Reshaping a nanobody against the bacterial XisI protein

We start with a nanobody of 118 residues that sits on the bacterial XisI protein mainly through its CDR2 and CDR3 loops. All the structures and outcomes here are computed predictions, and none is an experimental measurement.

The target sequence: MDRIVHYQNLIKHFFESYTSIWMAPPQPPYDIMLAFDDHHRQYMMRELGWTESRRIHRTILHVVLKNDKIWIEEDMTEDGIATYFLEQGVPRNDIVLGFQHPSMRPFTEFAVE

The starting nanobody: QVQLQESGGGLVQAGGSLRLSCAASGSISSNYIMGWYRQAPGKEREFVAAITSRGEAGYADSVKGRFTISRDNAKNTVYLQMNSLKPEDTAVYYCAVQGLTSPSNQYWGQGTQVTVSS

A model of the two together, with the target as the first chain:
């Protein structure tokens, strides 16, 4: 199996599974929207809606496949999606914590780029 | 729940020095980093420096060599020594705490003003 296709499937599986947790009763007052772009290797989960007076329009997860690695650009999950990738056997050197400033990435024990 | 209180800001002449402090109330796990960001009027908030509980520090290129971040784990306090200050360093400086490998729990201070006169 192509490594990129394998990683794409892992990403989409997590996003779909995590969405199911959010949609379980009691349902949240906000919509969860998935945007998968295999061609541009971009994967997003967005939270959309309104409180009484405030717009809810934020990214829960944003993952990009770049240079054969999984870049985590945004991660609002409690345990972190990187934990899931490790459990699925993705090498630490194939994961980049994109939300960390480049100068801090050497200290994460994941890839710097 | 973590609350952050910055101190040490003020007015200083170019070439001068200031030392910022940020004290955290509550427990901070060893997986958290403490750091500093800054925001000038009309600009986006930008990274300045961060430090792990083990003392490993990272810096933005614009401050490297002039600023030093340090941490007292016993007091849950992070410090930013700012030397050779320039007018371009003028901003509100914010203390932040977040997970090193998971950013979902972030805490921000109220900010402290630093003004560097030419």
């Amino acid at each position: 199996m192509d490594r990129i296709v394998h990683y794409q499937n892992l990403i989409k599986h997590f996003f779909e599974s995590y969405t199911s947790i959010w949609m379980a009763p009691p349902q949240p007052p906000y919509d969860i929207m998935l945007a998968f772009d295999d061609h541009h290797r971009q994967y997003m989960m967005r939270e959309l809606g309104w409180t009484e007076s405030r717009r809810i329009h934020r990214t829960i997860l944003h993952v990009v496949l770049k240079n054969d690695k999984i870049w985590i650009e945004e991660d609002m999950t409690e345990d972190g999606i990187a934990t899931y990738f490790l459990e699925q056997g993705v090498p630490r050197n194939d994961i980049v914590l994109g939300f960390q400033h480049p100068s801090m990435r050497p200290f994460t024990e994941f890839a710097v780029e | 729940q973590v609350q952050l209180q910055e101190s040490g800001g003020g007015l200083v002449q170019a070439g001068g020095s200031l030392r910022l402090s940020c004290a955290a109330s509550g427990s901070i796990s060893s997986n958290y980093i403490m750091g500093w960001y800054r925001q000038a009027p009309g600009k986006e908030r930008e990274f300045v420096a961060a430090i792990t509980s083990r003392g490993e520090a990272g810096y933005a290129d614009s401050v490297k060599g002039r600023f030093t971040i340090s941490r007292d784990n016993a007091k849950n306090t992070v410090y930013l020594q700012m030397n050779s200050l320039k007018p371009e360093d003028t901003a509100v400086y914010y203390c932040a705490v977040q997970g090193l490998t998971s950013p979902s729990n972030q805490y921000w201070g109220q900010g402290t003003q630093v003004t560097v006169s030419s």

Numbering runs sequentially along each chain, without an antibody scheme. On one side, the binder's I33 and A50 rest on target M104, its framework F47 on target H101, and its E56 on target F107, while its Y59 hydrogen-bonds to target S103. On the other, CDR3 lies along target residues 75 to 77 and reaches target L97, F99, Q100, T108 and F110. Every change is made in the binder, and each candidate is compared with the baseline, the best design up to that point.

1. We begin with T101→M in CDR3, where the threonine packs against target L97 and F110. The candidate is predicted to bind much like the baseline, so we keep threonine. Methionine holds F110 but lets go of L97, and its extra length appears to buy nothing.

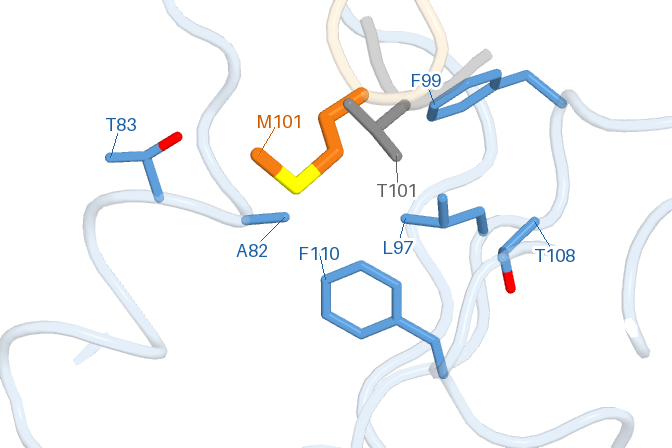
T101→M near target L97, F99 and F110, with the old side chain gray, the new one orange and the target's residues blue. The close-ups each come from a single predicted structure, whose polar contacts are dashed; the description keeps to bonds found in a majority of the models.

2. Next door is L100→D. This leucine lies against target T108, and its backbone hydrogen-bonds to target Q100. The change is unfavorable for predicted binding, and leucine stays. The hydrogen bond survives, but the T108 contact goes, as does binder T101's contact with target L97. A charged carboxylate probably sits poorly beside this rather greasy surface.

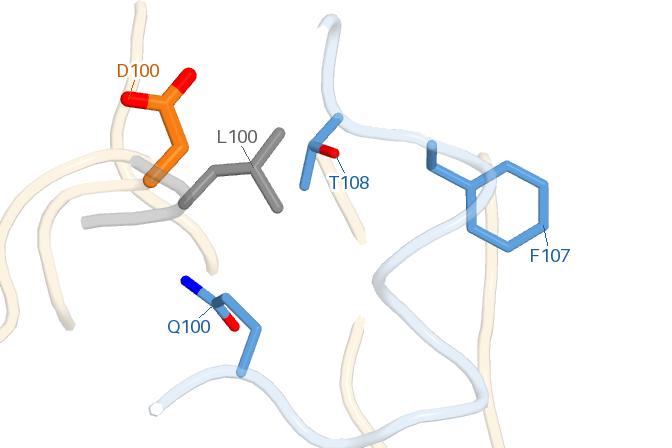
L100→D with target Q100, F107 and T108.

3. Now we combine I51→Y and Y59→K in CDR2 with T101→A and P103→I in CDR3. On the target, the isoleucine grazes M104, the tyrosine bonds to S103, the threonine meets L97 and F110, and the proline rests on D75 and F99. The modelled grip is far less firm, and we discard the set. No reliable binding arrangement emerges, so contacts cannot tell us which change is responsible.

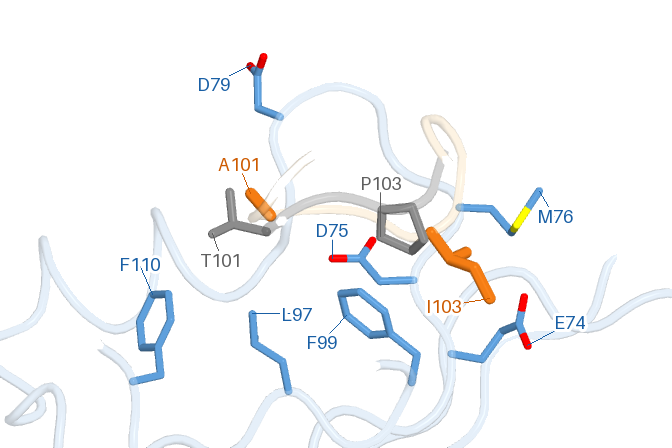
T101→A and P103→I with target D75, L97, F99 and F110.

4. Take I33→A in CDR1, A50→R and I51→P in CDR2, and S104→F in CDR3. The first two old residues pack on target M104 and the third just brushes it, while the serine touches target M76 and bonds to the T77 backbone. With these in place, predicted binding falls steeply, and the baseline stands. The model cannot place this binder with confidence, which leaves the cause open.

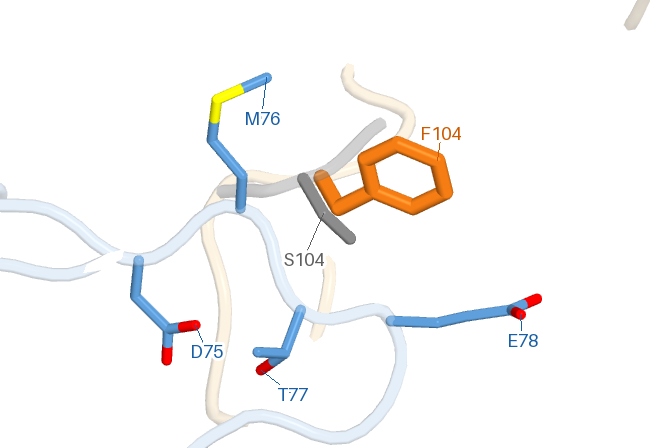
S104→F beside target M76, T77 and E78.

5. A50→E alters a small residue resting on target M104. Predicted affinity is essentially unaltered, and we retain alanine. Glutamate also lies against M104, perhaps through its methylene groups, and its charge finds no new partner.

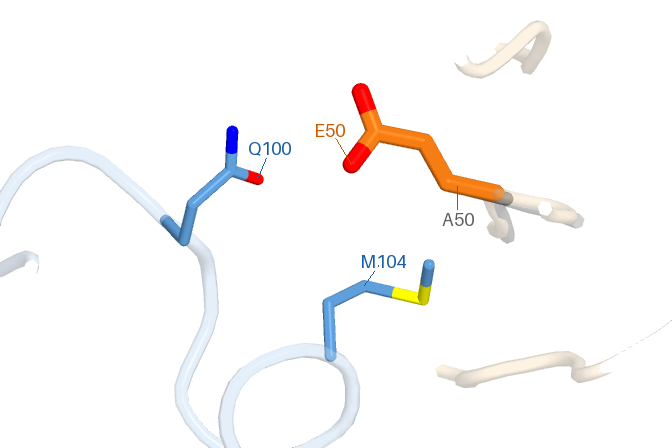
A50→E with target Q100 and M104.

6. S104→G removes the side chain that packs on target M76 and bonds to the T77 backbone. This favors binding in the model, and the candidate becomes our baseline. Glycine only skims target D75, M76 and T77, but binder S102 gains a hydrogen bond to the target D79 backbone. Trimming the side chain may let the loop settle differently.

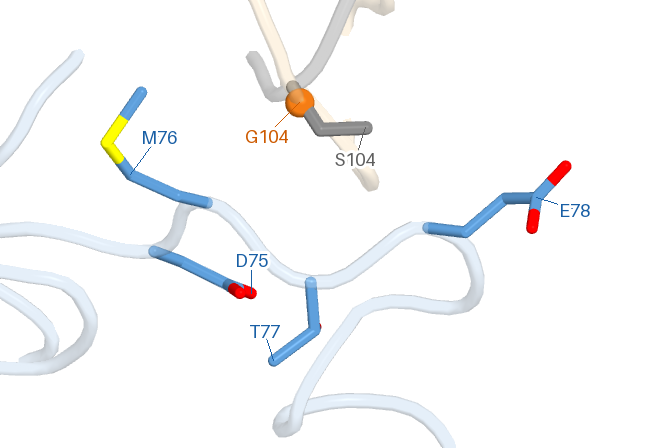
S104→G alongside target D75, M76, T77 and E78.

7. We pair T101→I with P103→Q. The threonine's partners have been target L97 and F110, and the proline's target D75 and F99. This binder is expected to bind more tightly, and both changes go forward. Isoleucine packs on L97. Glutamine packs on target E74, M76 and F99 and bonds to the D75 backbone through both its side chain and its own backbone. Binder S102 switches from target D79 to the backbone of T77 and E78. Unlike proline, glutamine has hydrogens to donate, a plausible advantage, though we cannot divide the credit between the two changes.

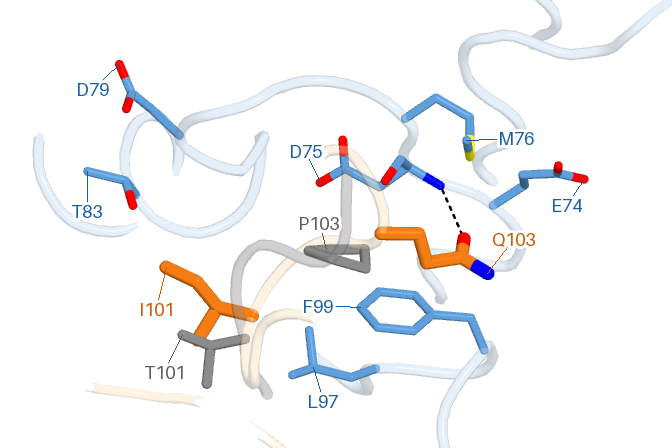
P103→Q and T101→I with target E74, D75, M76, L97 and F99.

8. Q103→F replaces that glutamine, with its two bonds to target D75 and its packing on E74, M76 and F99. The computed effect on binding is unfavorable, so glutamine remains. Phenylalanine keeps the backbone pairing and the F99 contact but loses the rest. Binder G99 gains a bond to target Q100, while binder G104 loses a backbone bond it had formed with target T77. The glutamine amide seems to supply something a ring cannot.

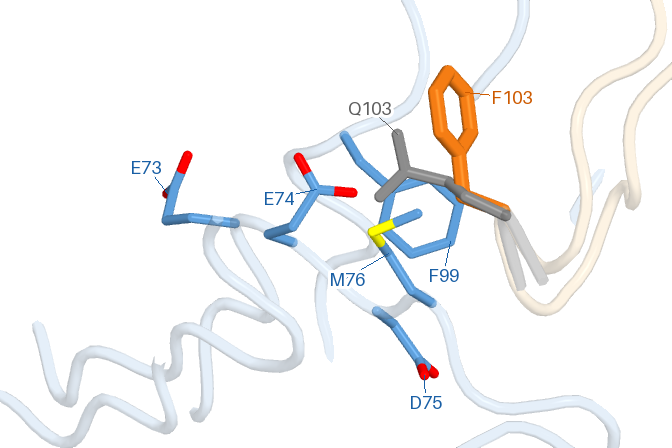
Q103→F with target E74, D75, M76 and F99.

9. G99→R adds a long side chain where the baseline only grazes target Q100. The predicted grip is about as firm as before, and we keep glycine. Arginine bonds to the target E78 backbone, and binder I101 moves from target L97 to A82 and F110. However, binder R54 loses a bond to the target F107 backbone, so gains and losses may cancel.

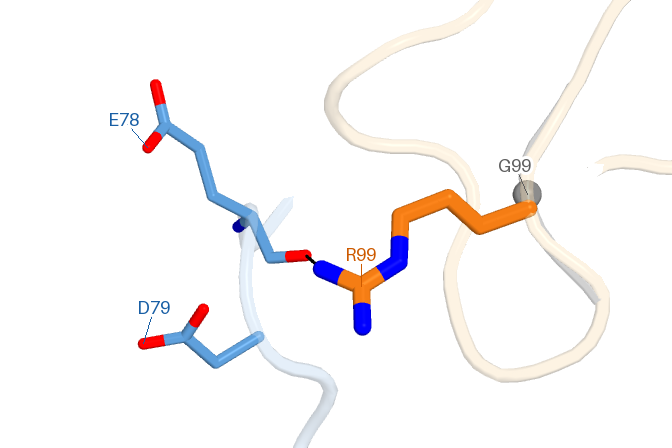
G99→R near target E78 and D79.

10. G104→A adds a methyl group to the residue whose backbone pairs with target T77. With alanine in place, modelled binding stays level, and the baseline is unchanged. The pairing gives way to light contact along target residues 75 to 78, suggesting that a methyl fits and that this bond is dispensable.

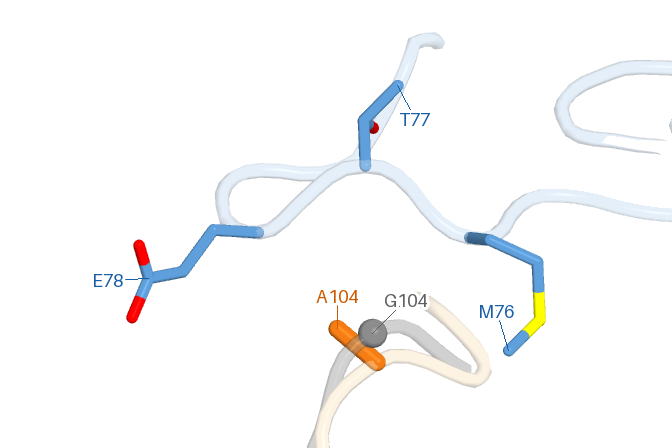
G104→A beside target M76, T77 and E78.

11. Within CDR3 we now make G99→E, L100→G, S102→N and Q103→G. On the target, the glycine brushes Q100, the leucine engages Q100 and T108, the serine bonds to T77 and E78, and the glutamine holds D75 and its neighbors. Predicted affinity is severely compromised, and none is kept. Glutamate finds no stable partner and the other three make only glancing contact, while binder I101 shifts to target Q100, F107 and T108. Losing several anchors together probably unseats the loop.

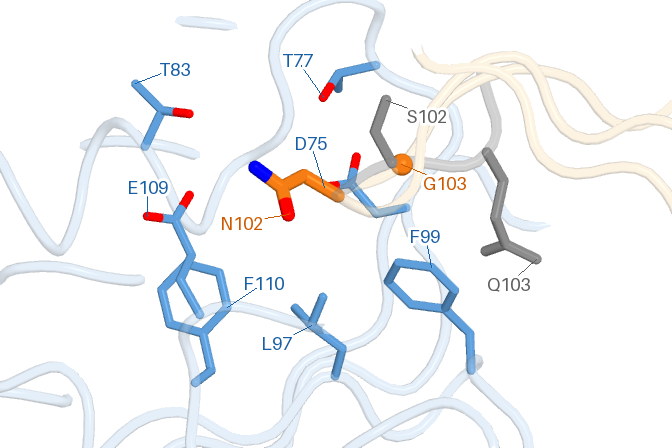
S102→N and Q103→G with target D75, T77, L97 and F99.

12. G58→N and G104→L replace two glycines. The first, in CDR2, skims target S103, M104 and F107, and the second pairs with target T77. Together they strongly disfavor predicted binding, so both glycines stay. Asparagine bonds to S103 and packs on F107, and leucine covers target M76, T77 and E78. Yet binder R54 and Y59 lose their hydrogen bonds, and the T77 pairing goes too. Added bulk at either site may displace the loops.

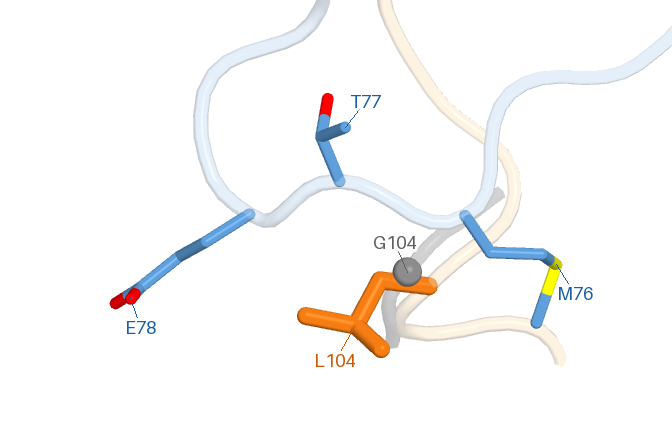
G104→L with target M76, T77 and E78.

13. Consider A50→L, Q98→D, G99→N and L100→W. On the target, the alanine rests on M104, the glutamine brushes F99 and Q100, the glycine brushes Q100, and the leucine engages Q100 and T108. The candidate is predicted to bind far more loosely and is set aside. The new leucine and tryptophan keep the old partners, asparagine bonds to the target E78 backbone, and aspartate holds nothing steadily. Binder R54 loses its bond to target F107, but the contacts do not explain so large a drop.

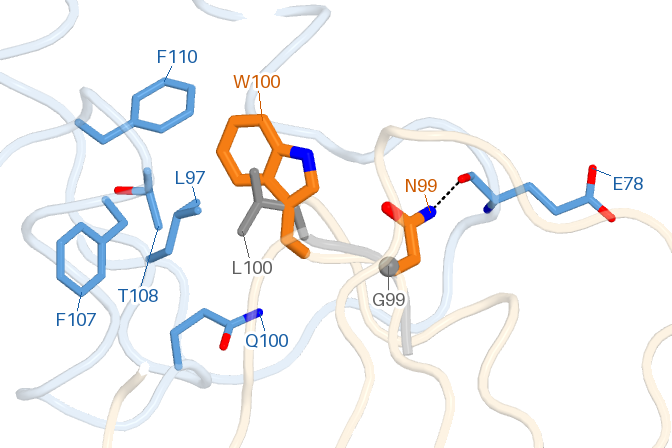
L100→W and G99→N with target E78, Q100, F107 and T108.

14. In CDR2 we try A50→V with T52→S. The alanine packs on target M104, and the threonine lightly touches M104 and F107. The pair is unfavorable for computed binding, and we drop it. Valine still meets M104 and serine just reaches it, but binder I33 loses M104 and binder I101 loses target L97. The fit around the methionine may be disturbed, by either change or both.

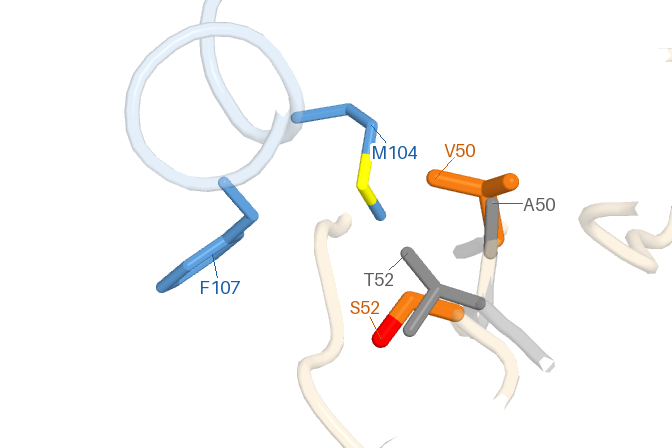
A50→V and T52→S with target M104 and F107.

15. E56→D shortens the acidic residue lying against target F107. The modelled grip is about equally firm, so glutamate stays. Aspartate preserves the F107 contact, and binder R54 gains a salt bridge to target E109. That bridge may be too exposed to water to add much.

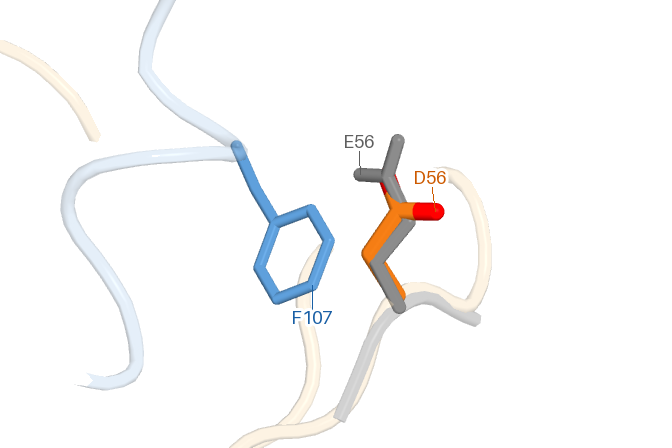
E56→D next to target F107.

16. Now we bring together E56→D, G99→R, S102→T and G104→A. On the target, the glutamate meets F107, G99 grazes Q100, the serine bonds to T77 and E78, and G104 pairs with T77. With all four in place, predicted binding rises, giving us a new baseline. Aspartate keeps F107, arginine bonds to target E78 and Q100, threonine bonds to the target D75 and T77 backbone, and alanine packs on target M76. Binder I101 trades target L97 for A82 and F110, while binder L100 leaves target T108 and binder R54 loses its F107 bond. Three of these changes were neutral alone and the threonine is untested alone, so the gain could come from it or from the combination.

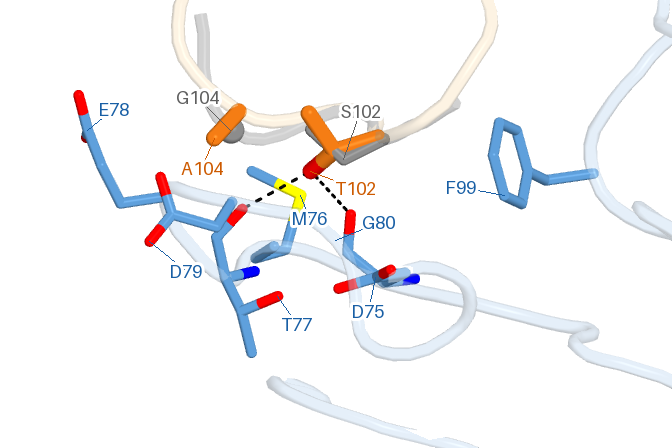
S102→T and G104→A with target D75, M76, T77 and E78.

17. G58→F and Y59→W put larger rings into CDR2, where the glycine skims target S103 and M104 and the tyrosine's backbone bonds to S103. Expected affinity is badly compromised, and neither is adopted. Phenylalanine packs on target M104 and F107, but tryptophan has no lasting contact and binder A50 loses M104. The rings may crowd the loop out of position.

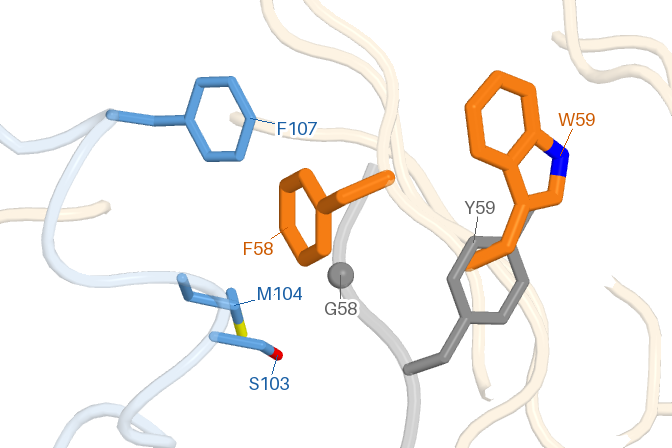
G58→F and Y59→W with target S103, M104 and F107.

18. We make L100→I and T102→S, where the leucine's backbone bonds to target Q100 and the threonine bonds to target D75 and T77. Their influence on predicted binding is neutral, and the baseline holds. Isoleucine keeps Q100 and adds target T108, while serine keeps only T77. Binder Q98 gains a bond to target Q100, but binder A104 loses target M76. These exchanges appear to balance, which suggests that threonine alone does not explain the previous gain.

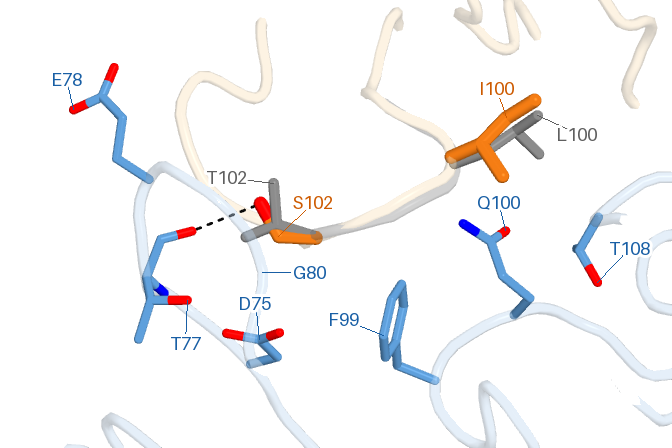
T102→S and L100→I with target D75, T77, Q100 and T108.

The best design overall is candidate 16, which carries E56→D, G99→R, T101→I, S102→T, P103→Q and S104→A. It is predicted to bind far better than the starting nanobody, with a confidently modelled interface.

Its sequence: QVQLQESGGGLVQAGGSLRLSCAASGSISSNYIMGWYRQAPGKEREFVAAITSRGDAGYADSVKGRFTISRDNAKNTVYLQMNSLKPEDTAVYYCAVQRLITQANQYWGQGTQVTVSS

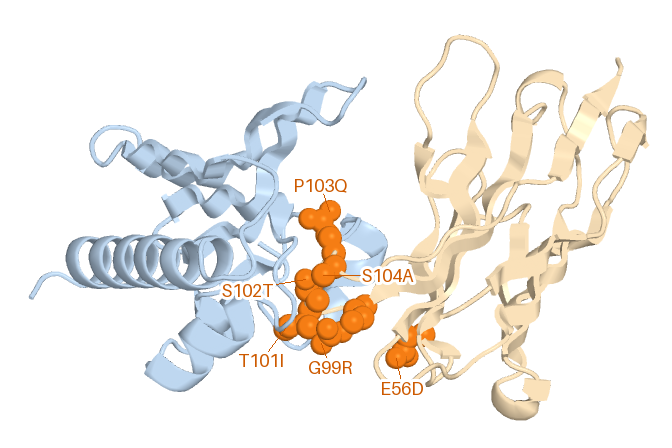
The whole final complex, with the target pale blue, the binder pale orange and the side chains that differ from the start as orange spheres.

So what does this target want? The predictions favor a CDR3 that hydrogen-bonds to the exposed backbone of target residues 75 to 78. That means glutamine at binder 103, a small hydroxyl side chain at 102, and glycine or alanine at 104. Arginine at 99 and asparagine at 105 also reach target E78, though arginine gives no predicted gain alone. Beside these, the models favor leucine or isoleucine at binder 100, whose backbone holds target Q100, and accommodate isoleucine at 101 against target A82 and F110.

On the other side, the favored design rests binder F47 and A50 on target M104, sets an acidic residue at 56 against target F107, pairs R54 with target E109, and keeps G58 and Y59 beside target S103. The predictions argue against aspartate at binder 100 and phenylalanine at 103. They also caution against bulk at 58 or 104 and against replacing Y59, although those were tried only alongside other changes.